Nanobody replacements against a thermonuclease family protein

The target is a thermonuclease family protein from Oricola cellulosilytica.

Target sequence: MPVCGSGRRFNCVVDGDTLWVDGEKIRVANIDAPEVRGRCGRESVLAAEATRRLGHLLDRKPISIRALGSDRFGRTLAVVATPDGDVGEALVRQQLAVRWRGRREPASTLCAG

Starting nanobody: QVQLVESGGGSVQAGGSLRLSCAASGVISSIVTVGWFRQAPGKQREFVAAIISSSSVTYYADSVKGRFTITRDNAKNTMYLQMDSLKPEDTAVYYCNAFRRTEYGTVYDYWGQGTQVTVSS

Computed backbone of the complex, before any changes:
Amino acid sequence: MPVCGSGRRFNCVVDGDTLWVDGEKIRVANIDAPEVRGRCGRESVLAAEATRRLGHLLDRKPISIRALGSDRFGRTLAVVATPDGDVGEALVRQQLAVRWRGRREPASTLCAG
Amino acid sequence: QVQLVESGGGSVQAGGSLRLSCAASGVISSIVTVGWFRQAPGKQREFVAAIISSSSVTYYADSVKGRFTITRDNAKNTMYLQMDSLKPEDTAVYYCNAFRRTEYGTVYDYWGQGTQVTVSS
């Protein structure tokens, strides 16, 4: 699945926890991916890799969406899976995202190095 | 425990080249990135380059892109930083780094002791 461009968004990846599937904006449930415009070099590297990896996991595969609700921004909160498994769990397993604990991963932790 | 040892630092005139090495010992199964940071006197440590362990994709700071090349030899547990077209502003202590984190976001950094690079005008 390609990274989103500036045109009409239909099937594309925004970042490591946000994508468009058939014109619907999806937030991958229960994970937090690094911010694309990172607060430091490390965050930017992890964000770029998480985005690339999500696109790869979804490339030319059937996508299942199990909706859990909507967030305050109108995104569908969902478990996203392919025949290879849950993409959110795959990103956490590769340490390209962390489990959602009610807040963004703080810069003081990720960028202290 | 991962232990990292840098080598290859030194003094060179502007426009010159140096190759840094980072030898790793010990084994940790969840390393996300290996890479290089640098610190000039009176400045904060800054990112230079990284390799994603699982994909081998490389990333560079804008200030070094096109001049520096990071590579890895998995058989020797060694990574390298080829530094070409060196400038005085590249003068710093260079640190190799290995990075991992838990699924809940606890960060682990492993640092070498650093190697000095000095680029004279």

The site on the target includes a helix bearing Arg42, Val45, Leu46 and Glu49, a loop and strand from Gln95 to Arg99, and residues toward the C terminus.

All structures and outcomes here come from computation, not experiment. Numbering is sequential along each chain, with no antibody scheme, and residues are the binder's unless marked as the target's. Each trial starts from the best design so far, called the reference.

1. Val32 in CDR1 rests against target Gln95, and Phe99 in CDR3 against target Arg42 and Leu46. Is the nanobody a worse binder after V32P and F99L? Prediction: Yes, it binds worse. Leu99 misses target Leu46, and although Pro32 still meets target Gln95, the backbone hydrogen bond from Ser30 to that residue disappears. Either replacement could be responsible, and neither is kept.

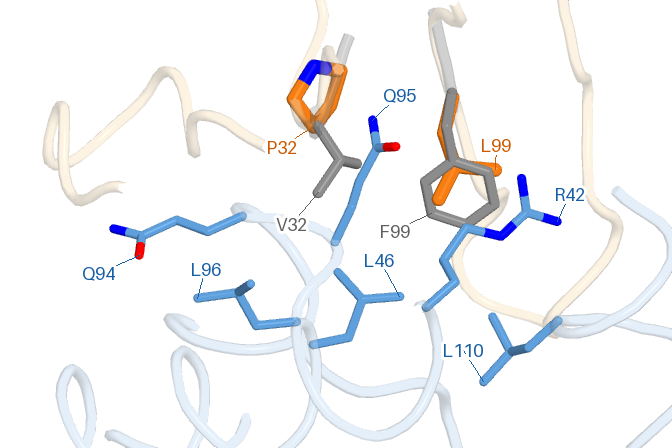
V32P and F99L near target Arg42, Leu46 and Gln95, with old side chains gray, new ones orange and target residues blue. Dashes in these pictures mark polar contacts in a single prediction; some don't hold up in repeat predictions, and the text doesn't count them.

2. Asp109 in CDR3 forms a salt bridge with target Arg42. Does D109Y improve, impair or maintain binding? Prediction: It likely impairs binding greatly. The variant cannot be placed reliably on the target. A bulky, neutral ring is probably a poor substitute for a carboxylate paired with arginine.

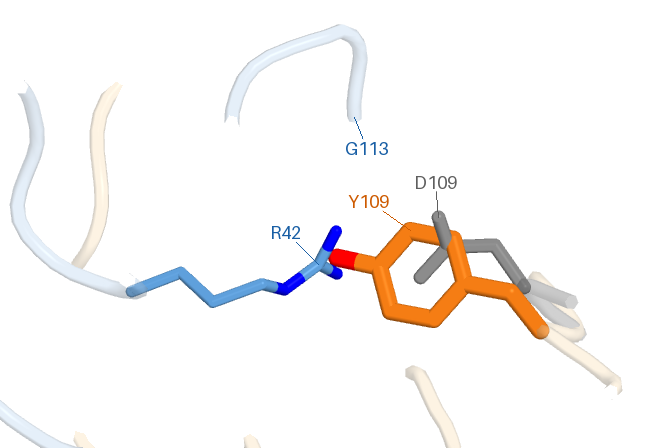
D109Y laid onto the reference pose, beside target Arg42 and Gly113.

3. Ile52 in CDR2 contacts target Glu49, while Arg100 in CDR3 only grazes target Gln95. Is I52S with R100E a downgrade? Prediction: Yes, a downgrade. Ser52 and Ser54 hydrogen-bond to target Glu49 in place of Ser55, and Phe47 loses target Val45. This rearrangement cannot be separated from the charge reversal at position 100.

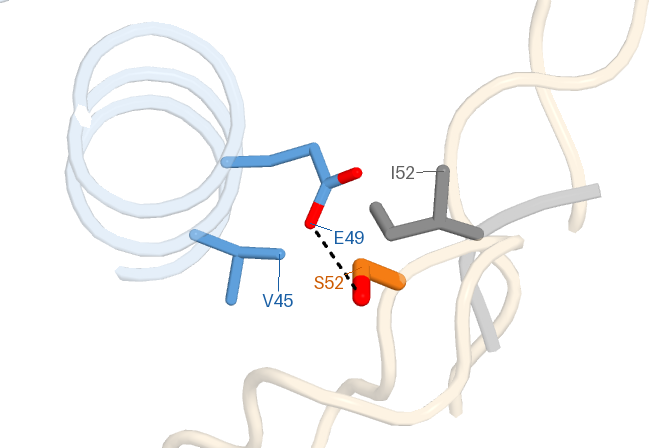
I52S beside target Val45 and Glu49.

4. Val107 in CDR3 lies against target Thr109. Is it true that V107G impairs recognition? Prediction: Not true; recognition improves. Gly107 hardly reaches that threonine, but Phe99 now does, and Asp109 meets target Ala112, although some other contacts lapse. Removing the side chain may let the loop settle differently. This variant becomes the reference.

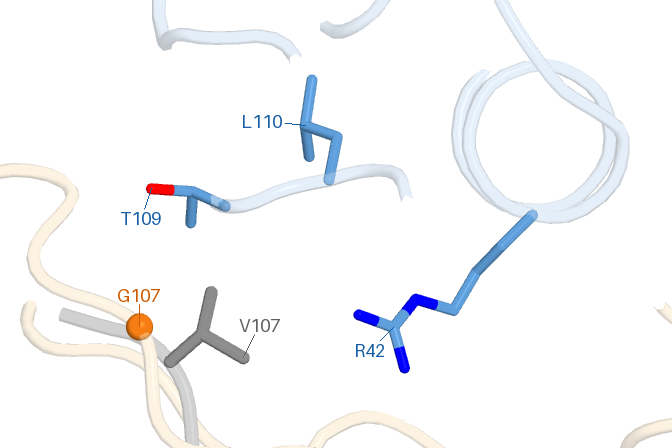
V107G with target Arg42, Thr109 and Leu110.

5. Thr33 in CDR1 only brushes target Arg42 and Leu46. Does T33N do anything to binding? Prediction: Yes, it weakens it sharply. Asn33 skims only target Leu46, and the new contacts of Phe99 and Asp109 vanish. The branched threonine may support CDR3, since its own contacts seem too slight to explain the loss.

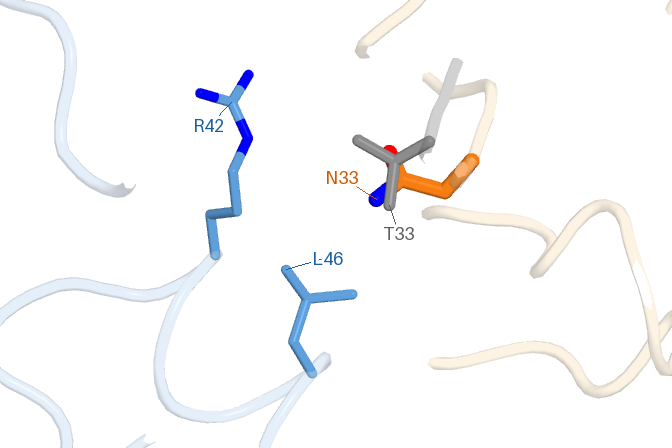
T33N beside target Arg42 and Leu46.

6. Ile52 touches target Glu49. In CDR3, Arg101 hydrogen-bonds to the backbone of target Gln95, lies on target Val98 and forms a salt bridge with target Glu105. Is binding worse after I52V and R101Y? Prediction: Yes, far worse. Val52 keeps its contact, and Tyr101 lies against target Gln95, Val98 and Leu110 without the salt bridge. The lost charge is a plausible cause, but neither replacement is tested alone.

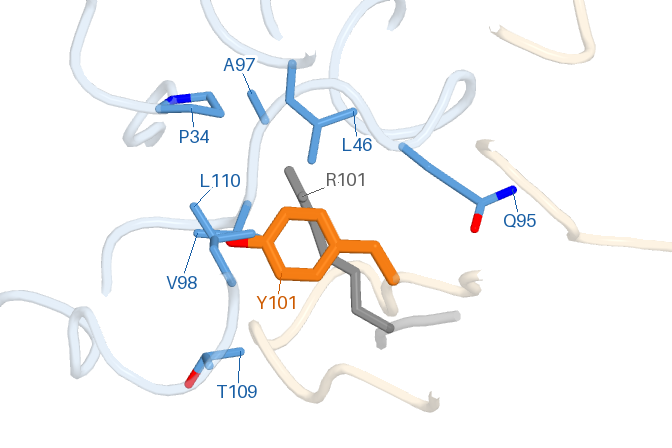
R101Y among target Gln95, Val98 and Leu110.

7. Ile52 still leans only on target Glu49. Does I52F improve, impair or maintain binding? Prediction: It likely improves it. Phe52 spans target Val45, Leu46, Glu49 and Leu96, while Phe47 gains target Arg42 and Phe99 regains target Leu46. The flat ring may sit more comfortably on this largely nonpolar patch than branched isoleucine does. I52F joins the reference.

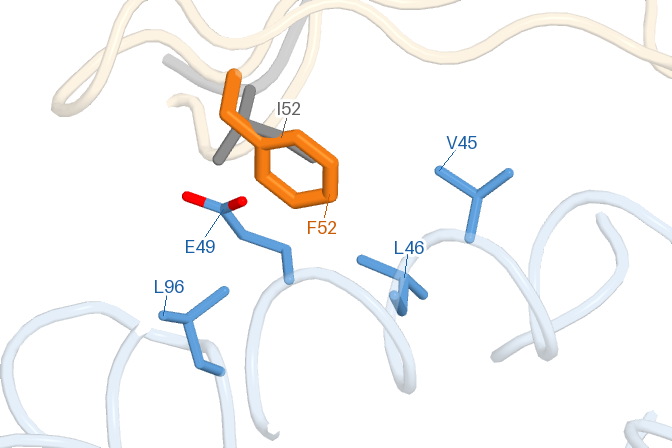
I52F with target Val45, Leu46, Glu49 and Leu96.

8. F52A removes the ring that covers target Val45, Leu46, Glu49 and Leu96. Is this a downgrade? Prediction: No, essentially a lateral move. Ala52 touches only target Glu49, but Val32 and Thr33 reach target Leu46, and Ala50 reaches target Val45. These neighbors may compensate for the missing ring. The reference keeps Phe52.

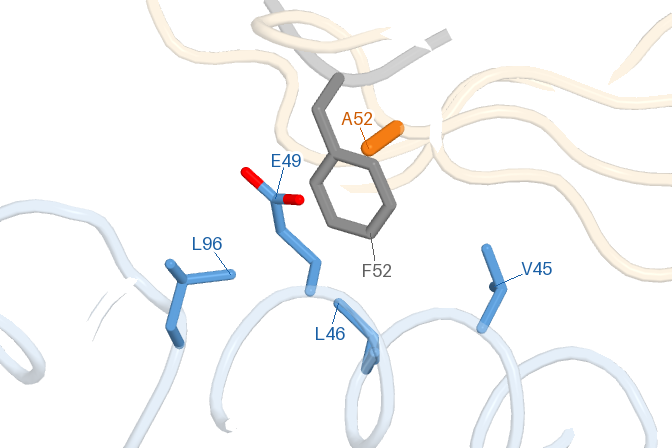
F52A with target Val45, Leu46, Glu49 and Leu96.

9. Tyr59 in CDR2 lies along target Val45, Ala48 and Glu49, hydrogen-bonding to the glutamate's side chain and backbone. Phe99 contacts target Arg42, Leu46 and Thr109. Is it true that Y59L with F99E impairs recognition? Prediction: True, and severely. The binder adopts another pose, with Leu59 on target Ala81 and Glu99 engaging target Ser64, Ile65 and Arg66. Losing both rings probably undermines the original fit.

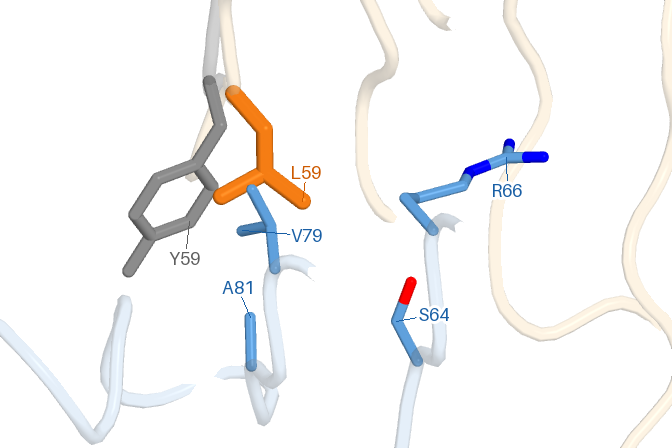
Y59L with the reference laid onto the variant's pose, near target Ser64, Arg66, Val79 and Ala81.

10. F52Y adds a hydroxyl to the ring lying on target Val45, Leu46, Glu49 and Leu96. Does it affect binding at all? Prediction: Yes, it weakens it greatly. Tyr52 hydrogen-bonds to the backbone of target Gln94 but leaves target Val45, and framework Phe37 and Phe47 lose target Arg42. Accommodating the hydroxyl may shift the binder unfavorably.

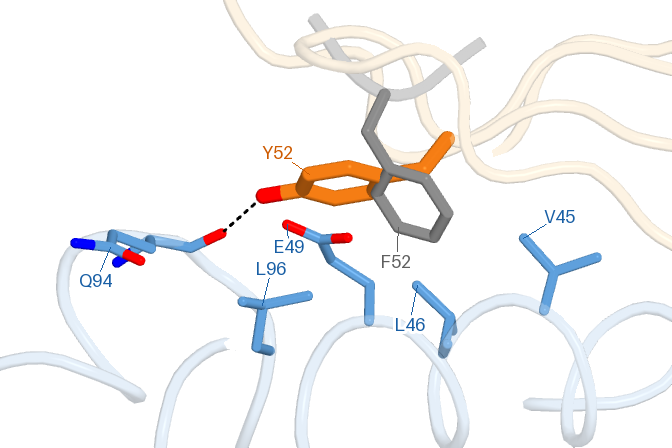
F52Y near target Val45, Leu46, Gln94 and Leu96.

11. Tyr59 supplies packing along the target helix and hydrogen bonds to target Glu49. Is the nanobody a worse binder after Y59I? Prediction: Yes, much worse. Ile59 retains only target Val45. The likely reason is that isoleucine has neither the ring's reach nor its hydroxyl.

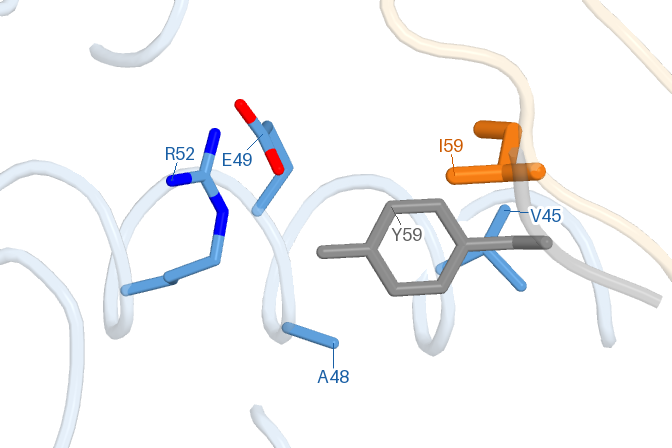
Y59I beside target Val45, Ala48, Glu49 and Arg52.

12. Phe99 sits against target Arg42, Leu46 and Thr109. Does F99Q improve, impair or maintain binding? Prediction: It likely impairs it severely. No dependable pose emerges. A flexible, polar glutamine probably cannot replace the broad nonpolar face that the ring offers to arginine and leucine.

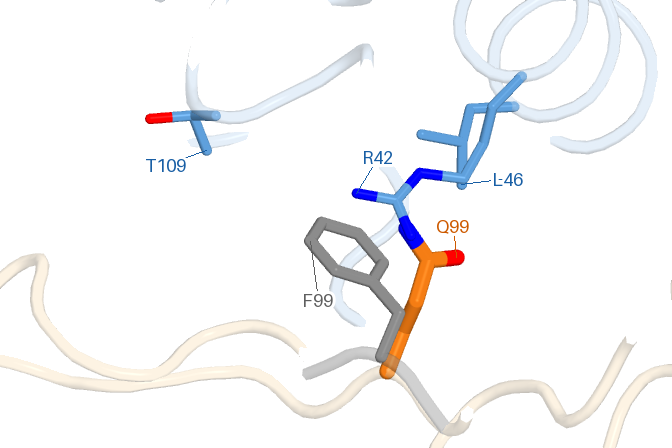
F99Q laid onto the reference pose, near target Arg42, Leu46 and Thr109.

13. Val32 touches target Gln95, and Phe52 covers the patch around target Leu46. Is V32P with F52A a downgrade? Prediction: Yes, a downgrade. Ala52 keeps only target Glu49, and Pro32 stays on target Gln95, but Ser30 again loses its backbone hydrogen bond. Because F52A alone is about neutral, proline is the likely cause, perhaps by constraining the CDR1 backbone.

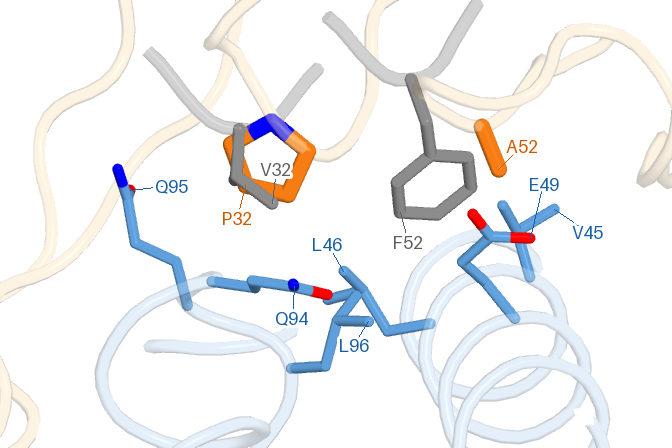
V32P and F52A near target Val45, Leu46, Glu49 and Gln95.

14. Val57 in CDR2 contacts target Arg52. Tyr104 in CDR3 lies against target Arg99 and Arg101, its backbone hydrogen-bonding to the latter. Is it true that V57W with Y104E impairs recognition? Prediction: True, recognition is impaired. Trp57 keeps target Arg52, while Glu104 only grazes target Val98 and Arg101. Aromatic packing may suit these arginines better than an opposite charge does, though Trp57 could share the blame.

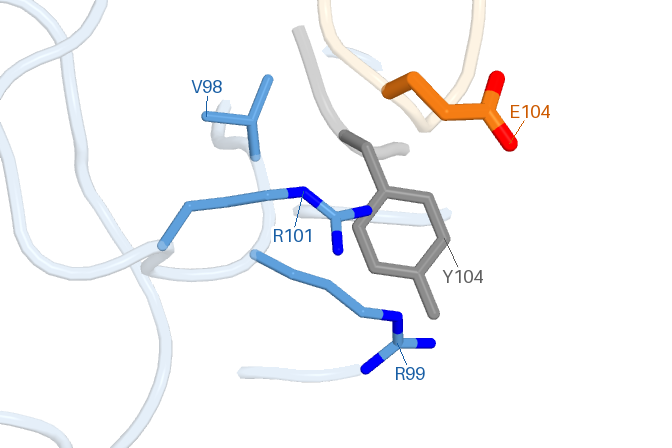
Y104E beside target Val98, Arg99 and Arg101.

15. F52L puts a branched hydrophobic side chain where the ring meets target Val45, Leu46, Glu49 and Leu96. Does it change binding? Prediction: Yes, it weakens it greatly. Leu52 keeps all but target Leu96, while Phe37 and Phe47 lose target Arg42. Alanine loses these contacts too and is tolerated, so they do not explain the result. Leucine's shape may fit awkwardly.

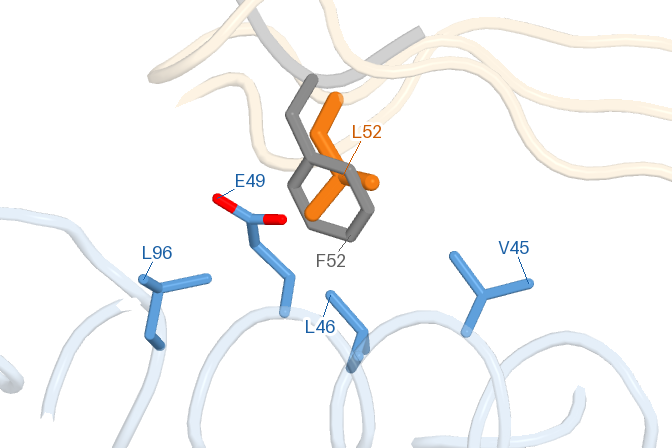
F52L with target Val45, Leu46, Glu49 and Leu96.

16. Tyr104 rests on target Arg99 and Arg101. Is binding worse after Y104W? Prediction: No, it is about the same. Trp104 preserves the packing and the backbone hydrogen bond, suggesting that either aromatic face suits these arginines. The reference keeps Tyr104.

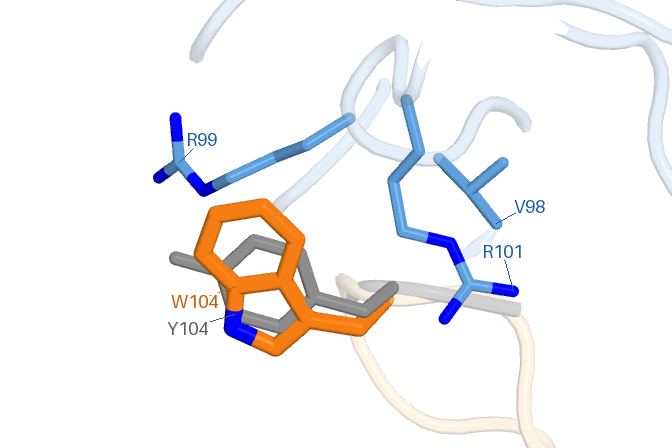
Y104W beside target Val98, Arg99 and Arg101.

17. Ser53 and Ser54 in CDR2 make no lasting contact with the target. Is S53L with S54A a downgrade? Prediction: No, an upgrade. Neither new residue makes steady contact either, so contacts do not explain the gain. An effect on loop shape is possible, from either replacement or both. The pair joins the reference.

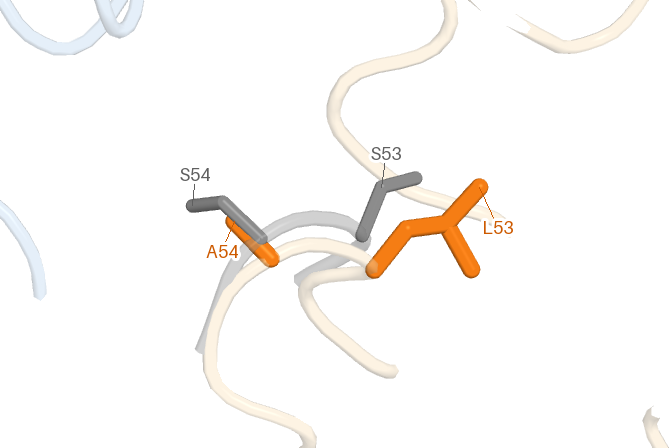
S53L and S54A, with no target residue near enough to draw.

18. Val32 lies against target Gln95. Does V32L do anything to binding? Prediction: Yes, it strengthens it. Leu32 meets the same glutamine and gains no new partner. Its longer side chain may fill the space better, though the contacts do not establish this. V32L is kept.

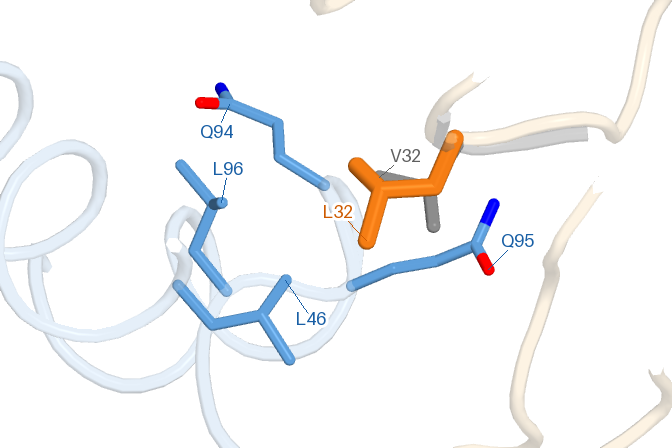
V32L near target Leu46, Gln94, Gln95 and Leu96.

The best design carries V32L, I52F, S53L, S54A and V107G. It has a confidently modelled interface and is predicted to bind far better than the starting nanobody.

Final sequence: QVQLVESGGGSVQAGGSLRLSCAASGVISSILTVGWFRQAPGKQREFVAAIFLASSVTYYADSVKGRFTITRDNAKNTMYLQMDSLKPEDTAVYYCNAFRRTEYGTGYDYWGQGTQVTVSS

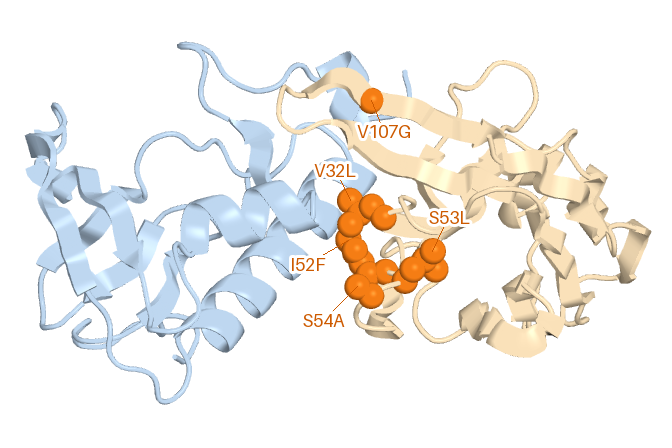
The final complex, with the target pale blue, the binder pale orange and side chains that differ from the start as orange spheres.

The predictions favor a binder that lays aromatic rings on the target helix and pairs the charges around it. Tyr59 offers a ring and a hydroxyl to target Glu49, Phe99 covers target Arg42 and Leu46, and Asp109 forms a salt bridge with that arginine. Position 52 favors phenylalanine and tolerates alanine, so hydrophobic bulk alone is a poor guide.

Along the target's strand and loops, the models favor tyrosine or tryptophan at binder position 104 and leucine at 32. They also retain Arg101 opposite target Glu105 and Glu103 opposite target Arg99, although the arginine is replaced only in a pair and the glutamate never. Glycine at 107 and the Leu53 and Ala54 pair are predicted to help despite little or no direct contact.

The predictions argue against leucine or tyrosine at 52, asparagine at 33, tyrosine at 109, loss of the ring at 59 or 99, and probably proline at 32.